Designing a Helical Minibinder for a HEPN Domain Protein

The target is a HEPN domain-containing protein from Candidatus Woesearchaeota, and the sequence used may be just one domain of it.

Target sequence: MKLKELFEKRLLRKIPKDLDKSKKSLEISKKYLNDCKKLIIIPGFNLVILSAYTSMFHAARALLYKDGIQEKSHYAVFVYLKDKYANDIGNELLFEFNNAREQRHDGLYGLESEFNEDDAKHIVNIAESFYKKINEILK

The site is mostly helical and mixes hydrophobic patches with charged residues, bordered by loops and short stretches of strand. An 86-residue binder meets it mainly through its second and third helices.

Starting binder: DVDKEFDRKMKEVKVALKKLMKALKEGNEEKVRYHDKRFVTKLQKFMNLADNNPDHPKFEKYEKEIEKLFSKAVKAVLDLLEKLMQ

Modelled complex:
């Protein structure tokens, strides 16, 4: 789905730019990143995975607040970042961000998940790289 | 009825958190791991309902409470980790 279609469907909406909410959202992202980095000390906690994704989502939201964009769908956030920030964030990190979103939607982190320690470490590493890239953009 | 589904899924998240908190207090690792997965599952189901109904008033009503419940779960697990590492 293209960026234009997401605005037409109102899954992305223009709002006033808000640098204070942008900064706050990035701080929330850092909190969840720090939490998931502590949580991986005990393998097998699915809260690790959700914390890592939540960190990435709030970092992405910080960019949206800076640009005056309100999201109504997590997929629309991915499309917006891929269109506007691919060169800054990188296509690999954006692919991993969207992969984490799909896994959250499909319930792969739940009771019947075979999520292992390596999977948890991977998503935490992705979340850290994602945060760092967005933090650099917002400096 | 989407309105009732939001209420039902919110209740399920609260119940799952209560069971996780009980398992953490008892220090039962097997129960903590089980209820961690169950709590995450209930959160995911609430989030999927919200994703499918982004303008529904019940999502706006419950959004901040969901964030608080999630933060509470994370803090409780981190507190347990800190005790185990002493």
């Amino acid at each position: 789905m293209k960026l234009k279609e997401l605005f037409e469907k109102r899954l992305l909406r223009k709002i006033p730019k808000d640098l204070d909410k942008s900064k706050k959202s990035l701080e929330i992202s850092k909190k969840y990143l720090n939490d998931c980095k502590k949580l991986i000390i005990i393998p097998g906690f699915n809260l690790v995975i959700l914390s890592a994704y939540t960190s990435m989502f709030h970092a992405a939201r910080a960019l949206l607040y800076k640009d005056g964009i309100q999201e109504k769908s997590h997929y629309a956030v991915f499309v917006y970042l891929k269109d506007k920030y691919a060169n800054d964030i990188g296509n690999e990190l954006l692919f991993e961000f969207n992969n984490a979103r799909e896994q959250r939607h499909d319930g792969l982190y739940g009771l019947e998940s075979e999520f292992n320690e390596d999977d948890a470490k991977h998503i935490v590493n992705i979340a850290e790289s994602f945060y760092k890239k967005i933090n650099e953009i917002l400096k | 009825d989407v309105d009732k589904e939001f209420d039902r899924k919110m209740k399920e998240v609260k119940v799952a958190l209560k069971k996780l908190m009980k398992a953490l207090k008892e220090g039962n690792e097997e129960k903590v791991r089980y209820h961690d997965k169950r709590f995450v599952t209930k959160l995911q189901k609430f989030m999927n309902l919200a994703d499918n109904n982004p303008d529904h008033p019940k999502f706006e009503k419950y959004e901040k409470e969901i964030e608080k419940l999630f933060s509470k779960a994370v803090k409780a697990v981190l507190d347990l980790l800190e005790k185990l590492m002493q």

All structures and binding effects described here are predictions, and none has been measured. Each mutant is made from and compared with the working design, the best binder so far. Substitutions are always in the binder, and target residues are marked as such.

1. Problem: Phe39 in helix 2 packs on target Leu47, and Asp55 in a loop forms salt bridges with target Arg13 and Lys72. What follows from changing Phe39 to Leu and Asp55 to Glu?

Solution: Computed binding goes down, and the starting binder remains the working design. Leu39 only grazes target Leu47, while Glu55 loses both salt bridges. Keeping the charge may not be enough when a longer side chain moves it.

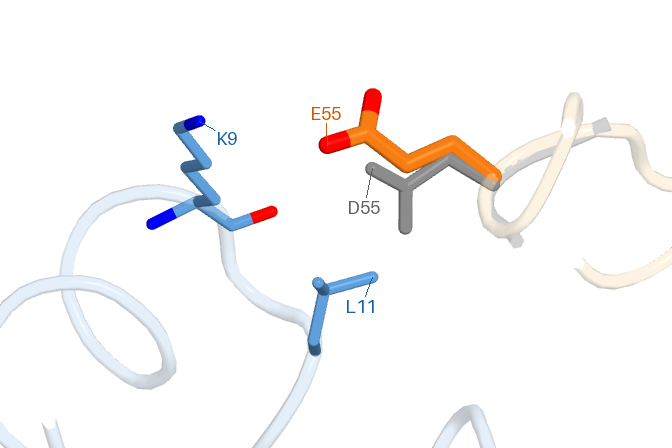
Asp55 to Glu near target Lys9 and Leu11, with the old binder overlaid on the new pose; close-ups show old side chains gray, new ones orange and target residues blue. Dashes in these pictures mark polar contacts in a single prediction; the discussion ignores those that don't recur across predictions.

2. Problem: Leu20 in helix 1 has no steady target contact. In helix 3, Glu67 brushes target Tyr32 and Leu81 packs on target Ile42. How do Leu20 to Ala, Glu67 to Asp and Leu81 to Phe fare?

Solution: The mutant is less likely to bind, by the model, and is dropped. Phe81 adds packing on target Ile41, the other two contact patterns are unchanged, and binder Asp36 loses its hydrogen bond to the backbone of target Leu47. These contacts offer no clear explanation.

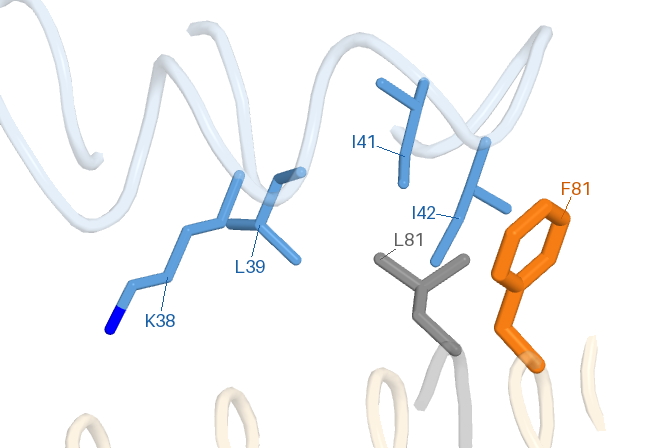
Leu81 to Phe beside target Lys38, Leu39, Ile41 and Ile42.

3. Problem: Arg38 in helix 2 packs on target Leu111. Phe70 in helix 3 lies against target Tyr32, Leu47, Leu50, Ser51 and Thr54. What do Arg38 to Lys and Phe70 to Tyr do?

Solution: They are predicted to weaken binding and are not kept. Tyr70 retains the packing and hydrogen-bonds to target Ser51 and the nearby backbone, but Lys38 loses touch with the target. That loss, or the larger residue at 70, could outweigh the new bonds.

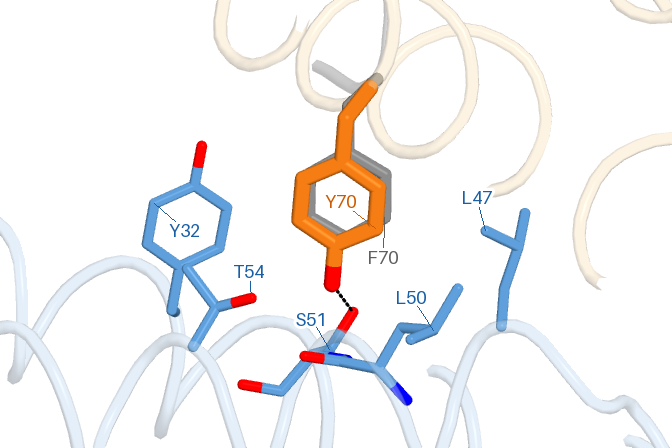
Phe70 to Tyr among target Tyr32, Leu47, Leu50, Ser51 and Thr54.

4. Problem: In helix 2, Val32 packs on target Phe45 and Asp51 pairs with target Arg104. What happens with Val32 to Gly and Asp51 to Ser?

Solution: The result is a predicted loss, so the working design stands. Gly32 hardly touches target Phe45, and neutral Ser51 gives up the salt bridge. Either change could be responsible, and glycine also tends to destabilize helices.

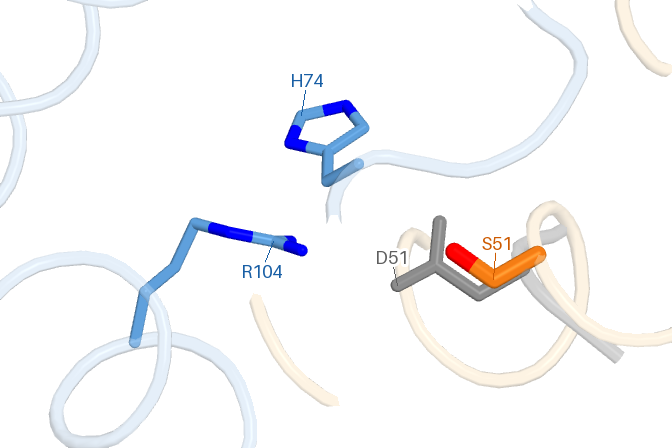
Asp51 to Ser near target His74 and Arg104.

5. Problem: Asp36 in helix 2 packs on target Phe45 and Asn46 and hydrogen-bonds to the backbone of target Asn46 and Leu47. Arg38 rests on target Leu111. What about Asp36 to Tyr with Arg38 to Asn?

Solution: This pair is predicted to diminish binding and is discarded. Tyr36 keeps contact only with target Leu47, Asn38 has no steady partner, and packing is lost elsewhere. The ring may be too bulky here, though losing Arg38 may again contribute.

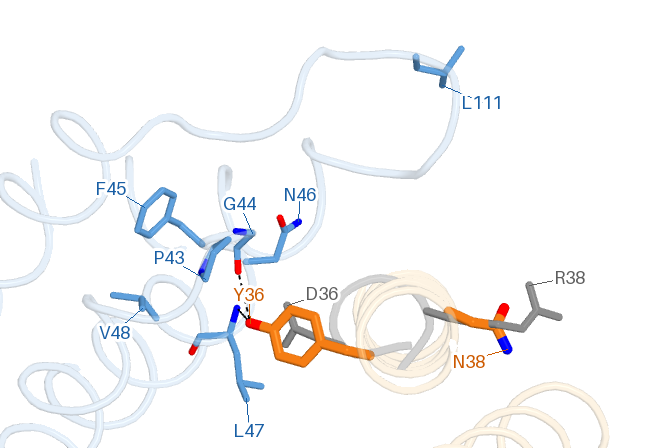
Asp36 to Tyr and Arg38 to Asn, with target Pro43 through Val48 and Leu111.

6. Problem: Asp36 bonds to the backbone of target Asn46 and Leu47, and Phe70 packs on the patch around target Leu50. What is the effect of Asp36 to Ser and Phe70 to His?

Solution: Computed binding goes up, and this mutant becomes the working design. Ser36 makes no steady contact. His70 leaves target Leu47 but keeps its other packing and hydrogen-bonds to target Ser51, while binder Glu67 gains a bond to target His58. Tyr70 also bonded to that serine, so any advantage of histidine may lie in its smaller ring.

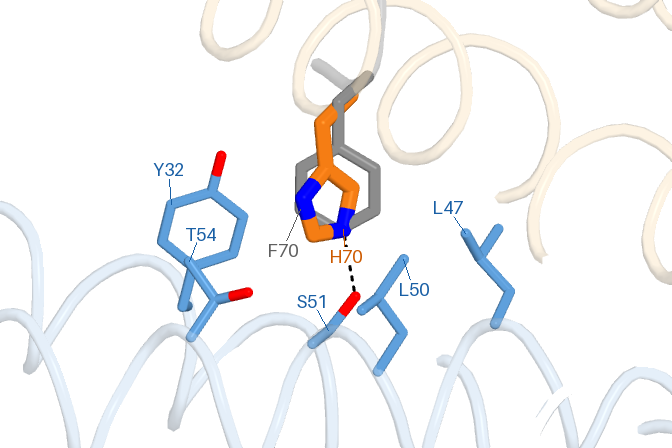
Phe70 to His among target Tyr32, Leu47, Leu50, Ser51 and Thr54.

7. Problem: In helix 3, Glu63 pairs with target Arg61, Leu80 has no steady partner and Leu81 packs on target Ile42. How does the binder respond to Glu63 to Arg, Leu80 to Val and Leu81 to Ile?

Solution: The model gives a predicted gain, and all three are carried forward. Arg63 forms a salt bridge with target Glu71, Ile81 covers target Ile41 and Ile42, and Val80 stays out of contact. The new charge pairing may help. Phe81 reached both isoleucines too, so that packing alone seems insufficient.

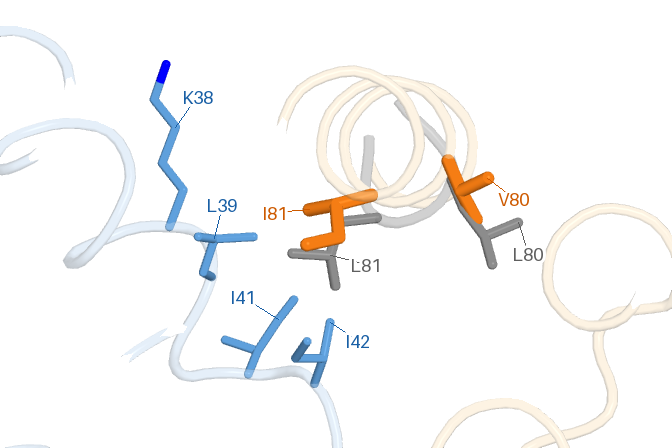
Leu81 to Ile and Leu80 to Val, with target Lys38, Leu39, Ile41 and Ile42.

8. Problem: Leu20 has no steady contact, and Ser36 just brushes target Pro43. What comes of Leu20 to Tyr and Ser36 to Gln?

Solution: The mutant is more likely to bind, by the model, and becomes the working design. Gln36 hydrogen-bonds to the target backbone from Gly44 through Leu47, while Tyr20 grazes target Leu47. Glutamine's long, neutral side chain plausibly suits this exposed backbone, although neither substitution is tested alone.

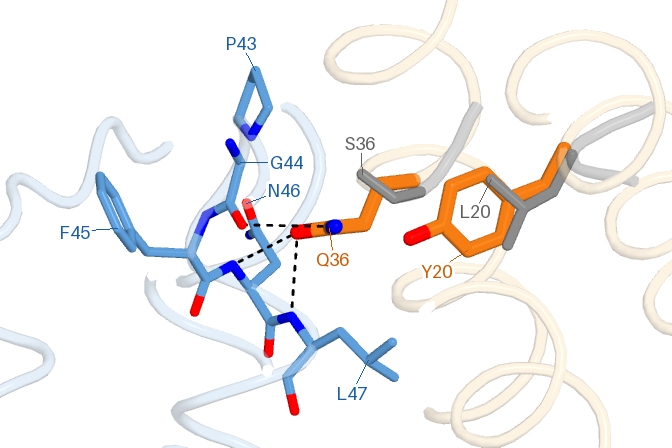
Ser36 to Gln and Leu20 to Tyr, with target Pro43 through Leu47.

9. Problem: Val13 in helix 1 has no steady contact. In helix 2, Phe39 now only grazes target Leu47, and Gln44 skims target Gln103, Arg104 and Gly107. What do Val13 to Thr, Phe39 to Leu and Gln44 to Val bring?

Solution: Computed binding is about the same, and none is adopted. Thr13 and Leu39 have no steady partners, while Val44 packs on target Leu50, Arg104 and Tyr109. Losses elsewhere, including the bridge from binder Asp55 to target Arg13, may offset that packing.

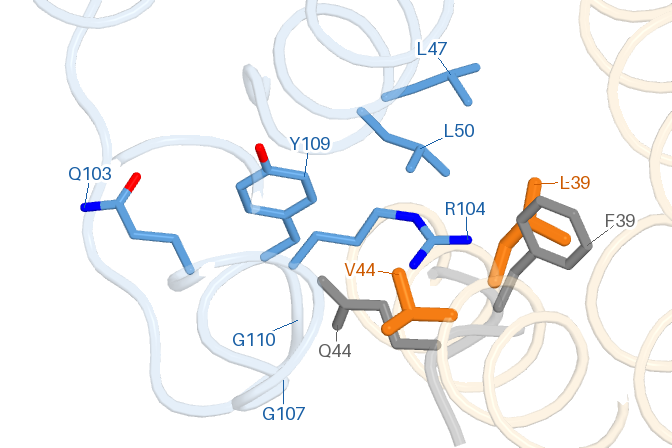
Gln44 to Val and Phe39 to Leu, with target Leu47, Leu50, Arg104 and Tyr109.

10. Problem: In helix 3, Ser71 hydrogen-bonds to target Tyr32, and Met85 has no steady contact. What happens with Ser71 to Ala and Met85 to Gln?

Solution: Predicted binding holds level, so the working design stays. Ala71 only brushes target Tyr32, and Gln85 grazes target Ile41. The serine's hydrogen bond appears dispensable.

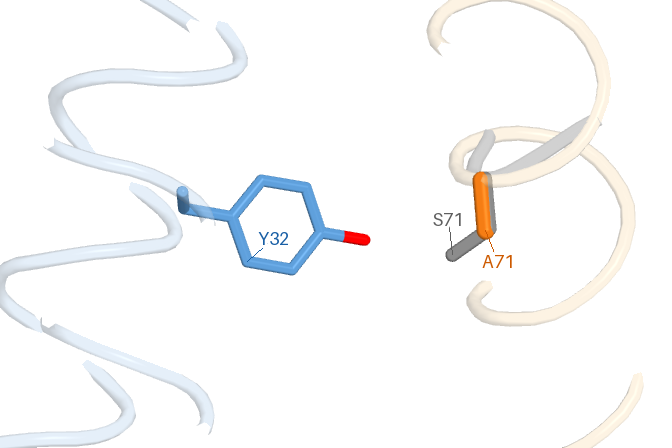
Ser71 to Ala beside target Tyr32.

11. Problem: Thr41 in helix 2 skims target Gly110 and Leu111. Arg63 holds target Glu71 by a salt bridge and a backbone hydrogen bond, close to the like charge of target Arg61. How do Thr41 to Lys and Arg63 to Ile fare?

Solution: They are predicted to weaken binding and are set aside. Lys41 packs on target Leu108 and Leu111, but Ile63 has no steady contact, and binder Glu67 loses its bonds to target Tyr32 and His58. The added packing probably cannot replace these polar links.

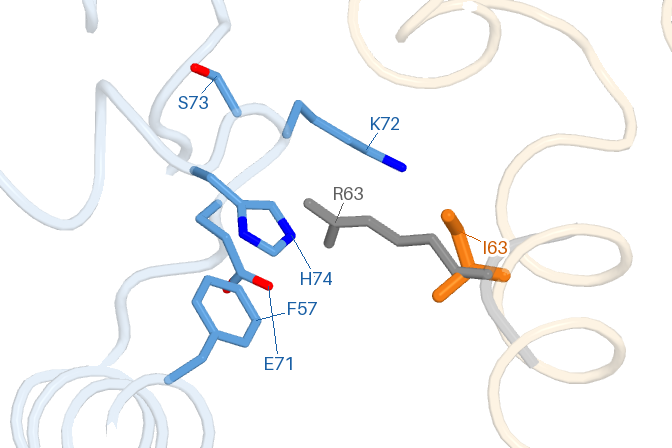
Arg63 to Ile near target Phe57 and Glu71 through His74.

12. Problem: Gly27 in a loop has no steady contact, and Glu60 in helix 3 pairs with target Lys72. What follows from Gly27 to Gln and Glu60 to Asp?

Solution: The model sees little difference, and neither is kept. Gln27 stays out of contact and Asp60 preserves the salt bridge, suggesting that either acid can reach the flexible lysine.

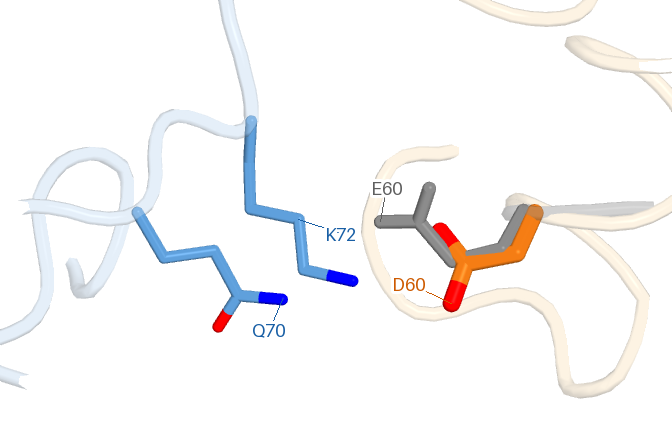
Glu60 to Asp beside target Gln70 and Lys72.

13. Problem: Val32 grazes target Ile42 and Pro43, Arg63 pairs with target Glu71, and Ala73 in helix 3 packs on target Leu47. What is the effect of Val32 to Tyr, Arg63 to His and Ala73 to Lys?

Solution: The predicted loss is large, and the mutant is rejected. Tyr32 packs on target Ile42, but His63 and Lys73 have no steady contacts. Losing the salt bridge probably hurts, and a long, charged lysine may fit poorly where alanine met a leucine.

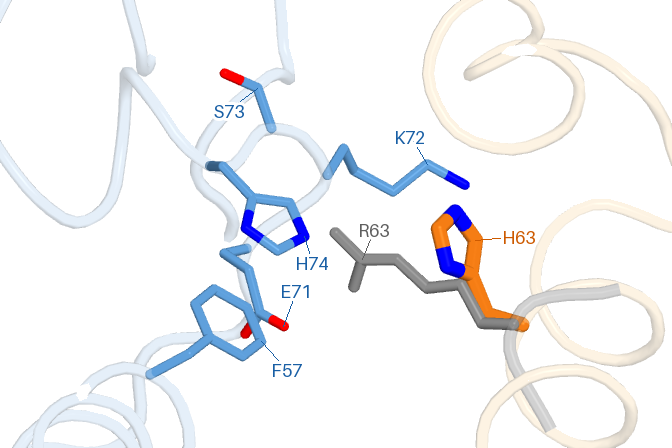
Arg63 to His near target Phe57 and Glu71 through His74.

14. Problem: Tyr20 grazes target Leu47, Asp55 pairs with target Arg13, and Phe59 in helix 3 packs on target Lys72. What do Tyr20 to Val, Asp55 to His and Phe59 to Tyr do?

Solution: Computed binding goes down, leaving the working design in place. Val20 loses contact, and Tyr59 only brushes target Lys72. His55 trades its salt bridge for packing on target Arg10 and a backbone bond to target Lys9. Binder Gln36 also loses bonds to the backbone of target Phe45 and Asn46, so the cost may be shared.

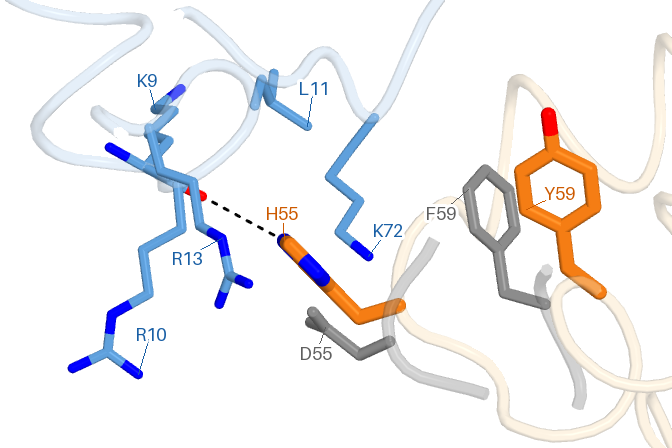
Asp55 to His and Phe59 to Tyr, with target Lys9, Arg10, Leu11, Arg13 and Lys72.

15. Problem: Glu60 pairs with target Lys72, and Ser71 bonds to target Tyr32. What happens when Glu60 to Asp and Ser71 to Ala are combined?

Solution: Predicted binding is essentially unchanged, and the pair is not adopted. Asp60 keeps the bridge, while both Ala71 and binder Glu67 lack a bond to target Tyr32. Hydrogen bonding to that tyrosine seems to matter little.

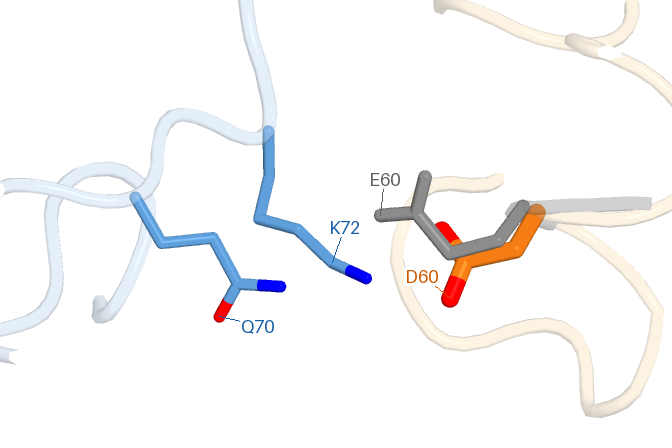
Glu60 to Asp with target Gln70 and Lys72.

16. Problem: Lys4 in helix 1 has no steady contact, and Glu29 in helix 2 packs on target Pro43. How do Lys4 to Ala and Glu29 to Asp fare?

Solution: The mutant is about as likely to bind, by the model, and is not kept. Ala4 remains out of contact and Asp29 still meets the proline. New bonds from binder Lys37 to the backbone of target Leu111 and Ser113 bring no evident benefit.

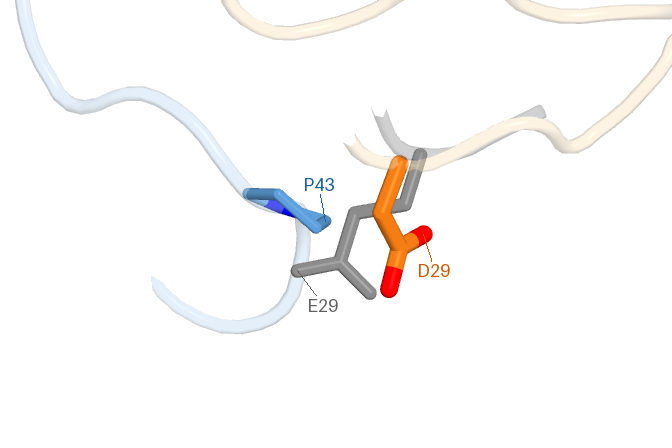
Glu29 to Asp beside target Pro43.

17. Problem: In helix 2, Lys37 pairs with target Glu114, and Gln44 skims target Gln103, Arg104 and Gly107. What comes of Lys37 to Ile and Gln44 to Leu?

Solution: There is no clear predicted gain or loss, so the working design stays. Ile37 packs on target Glu112 and Glu114, and Leu44 on target Arg104 and Leu108. This packing may balance the lost salt bridge and the backbone bonds lost by binder Gln36 and Asn48.

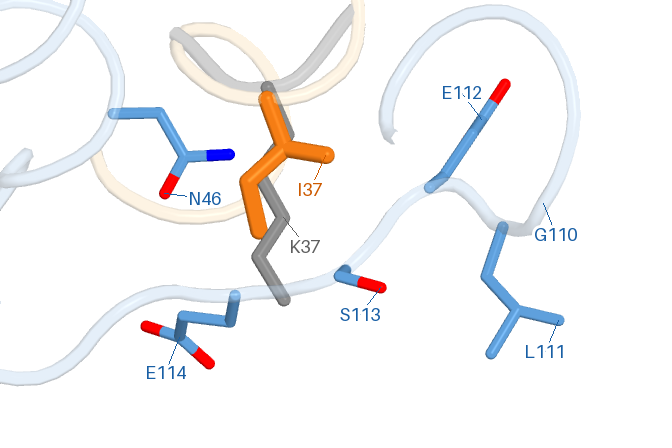
Lys37 to Ile near target Asn46 and Gly110 through Glu114.

18. Problem: Glu29 packs on target Pro43, and Val74 in helix 3 on target Asp35, Leu39 and Leu47. What about Glu29 to Lys with Val74 to Lys?

Solution: Computed binding stays about level, and neither is carried forward. Lys29 loses contact. Lys74 leaves target Leu47 but packs on target Tyr32, Asp35 and Leu39 and forms a salt bridge with that aspartate, perhaps an even trade.

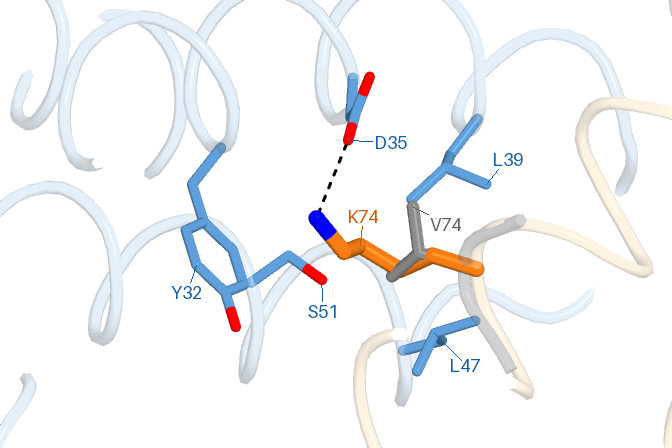
Val74 to Lys among target Tyr32, Asp35, Leu39, Leu47 and Ser51.

19. Problem: Leu24 in helix 1 grazes target Ile42, Glu67 hydrogen-bonds to target Tyr32 and His58, and Val77 in helix 3 packs on target Leu39 and Ile42. What follows from Leu24 to His, Glu67 to Tyr and Val77 to Glu?

Solution: These are predicted to diminish binding and are dropped. His24 loses contact, Tyr67 loses both hydrogen bonds, and Glu77 lies against the same hydrophobic pair as valine did. Placing a charge there is probably costly, as may be losing the bond to target His58.

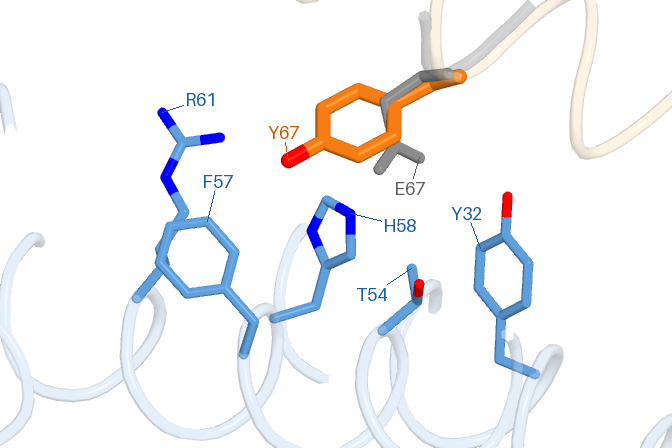
Glu67 to Tyr near target Tyr32, Thr54, Phe57, His58 and Arg61.

The best design overall is mutant 8, which carries Leu20 to Tyr, Asp36 to Gln, Glu63 to Arg, Phe70 to His, Leu80 to Val and Leu81 to Ile. It is far more likely to bind than the starting design, by the model, and its interface is predicted with confidence.

Final binder: DVDKEFDRKMKEVKVALKKYMKALKEGNEEKVRYHQKRFVTKLQKFMNLADNNPDHPKFEKYRKEIEKLHSKAVKAVLDVIEKLMQ

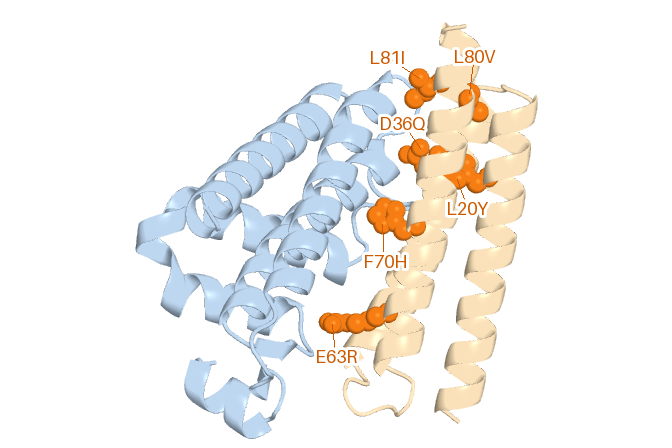
The final complex, with the target pale blue, the binder pale orange and side chains that differ from the start as orange spheres.

The predictions favor a hydrophobic face with well-placed polar groups, though substitutions made together leave individual credit uncertain. Binder Val40, Met47 and Ala73 cover target Leu47 and Leu50, while binder Val77, Leu78 and Ile81 cover target Leu39, Ile41 and Ile42. The favored polar residues on the binder are a long, neutral amide at 36 for the target's Gly44 to Leu47 backbone, histidine at 70 for target Ser51, glutamate at 67 for target His58 and arginine at 63 for target Glu71. Acids at binder positions 51, 55 and 60 complement target Arg104, Arg13 and Lys72.

In the binder, the model tolerates the changes tried at 29, 37, 44, 60, 71 and 74. Its results argue against tyrosine at 36 or 70, charges at 73 or 77, and replacing Val32, Arg38, Asp51, Asp55, Arg63 or Glu67. Extra contacts alone are no assurance of stronger predicted binding.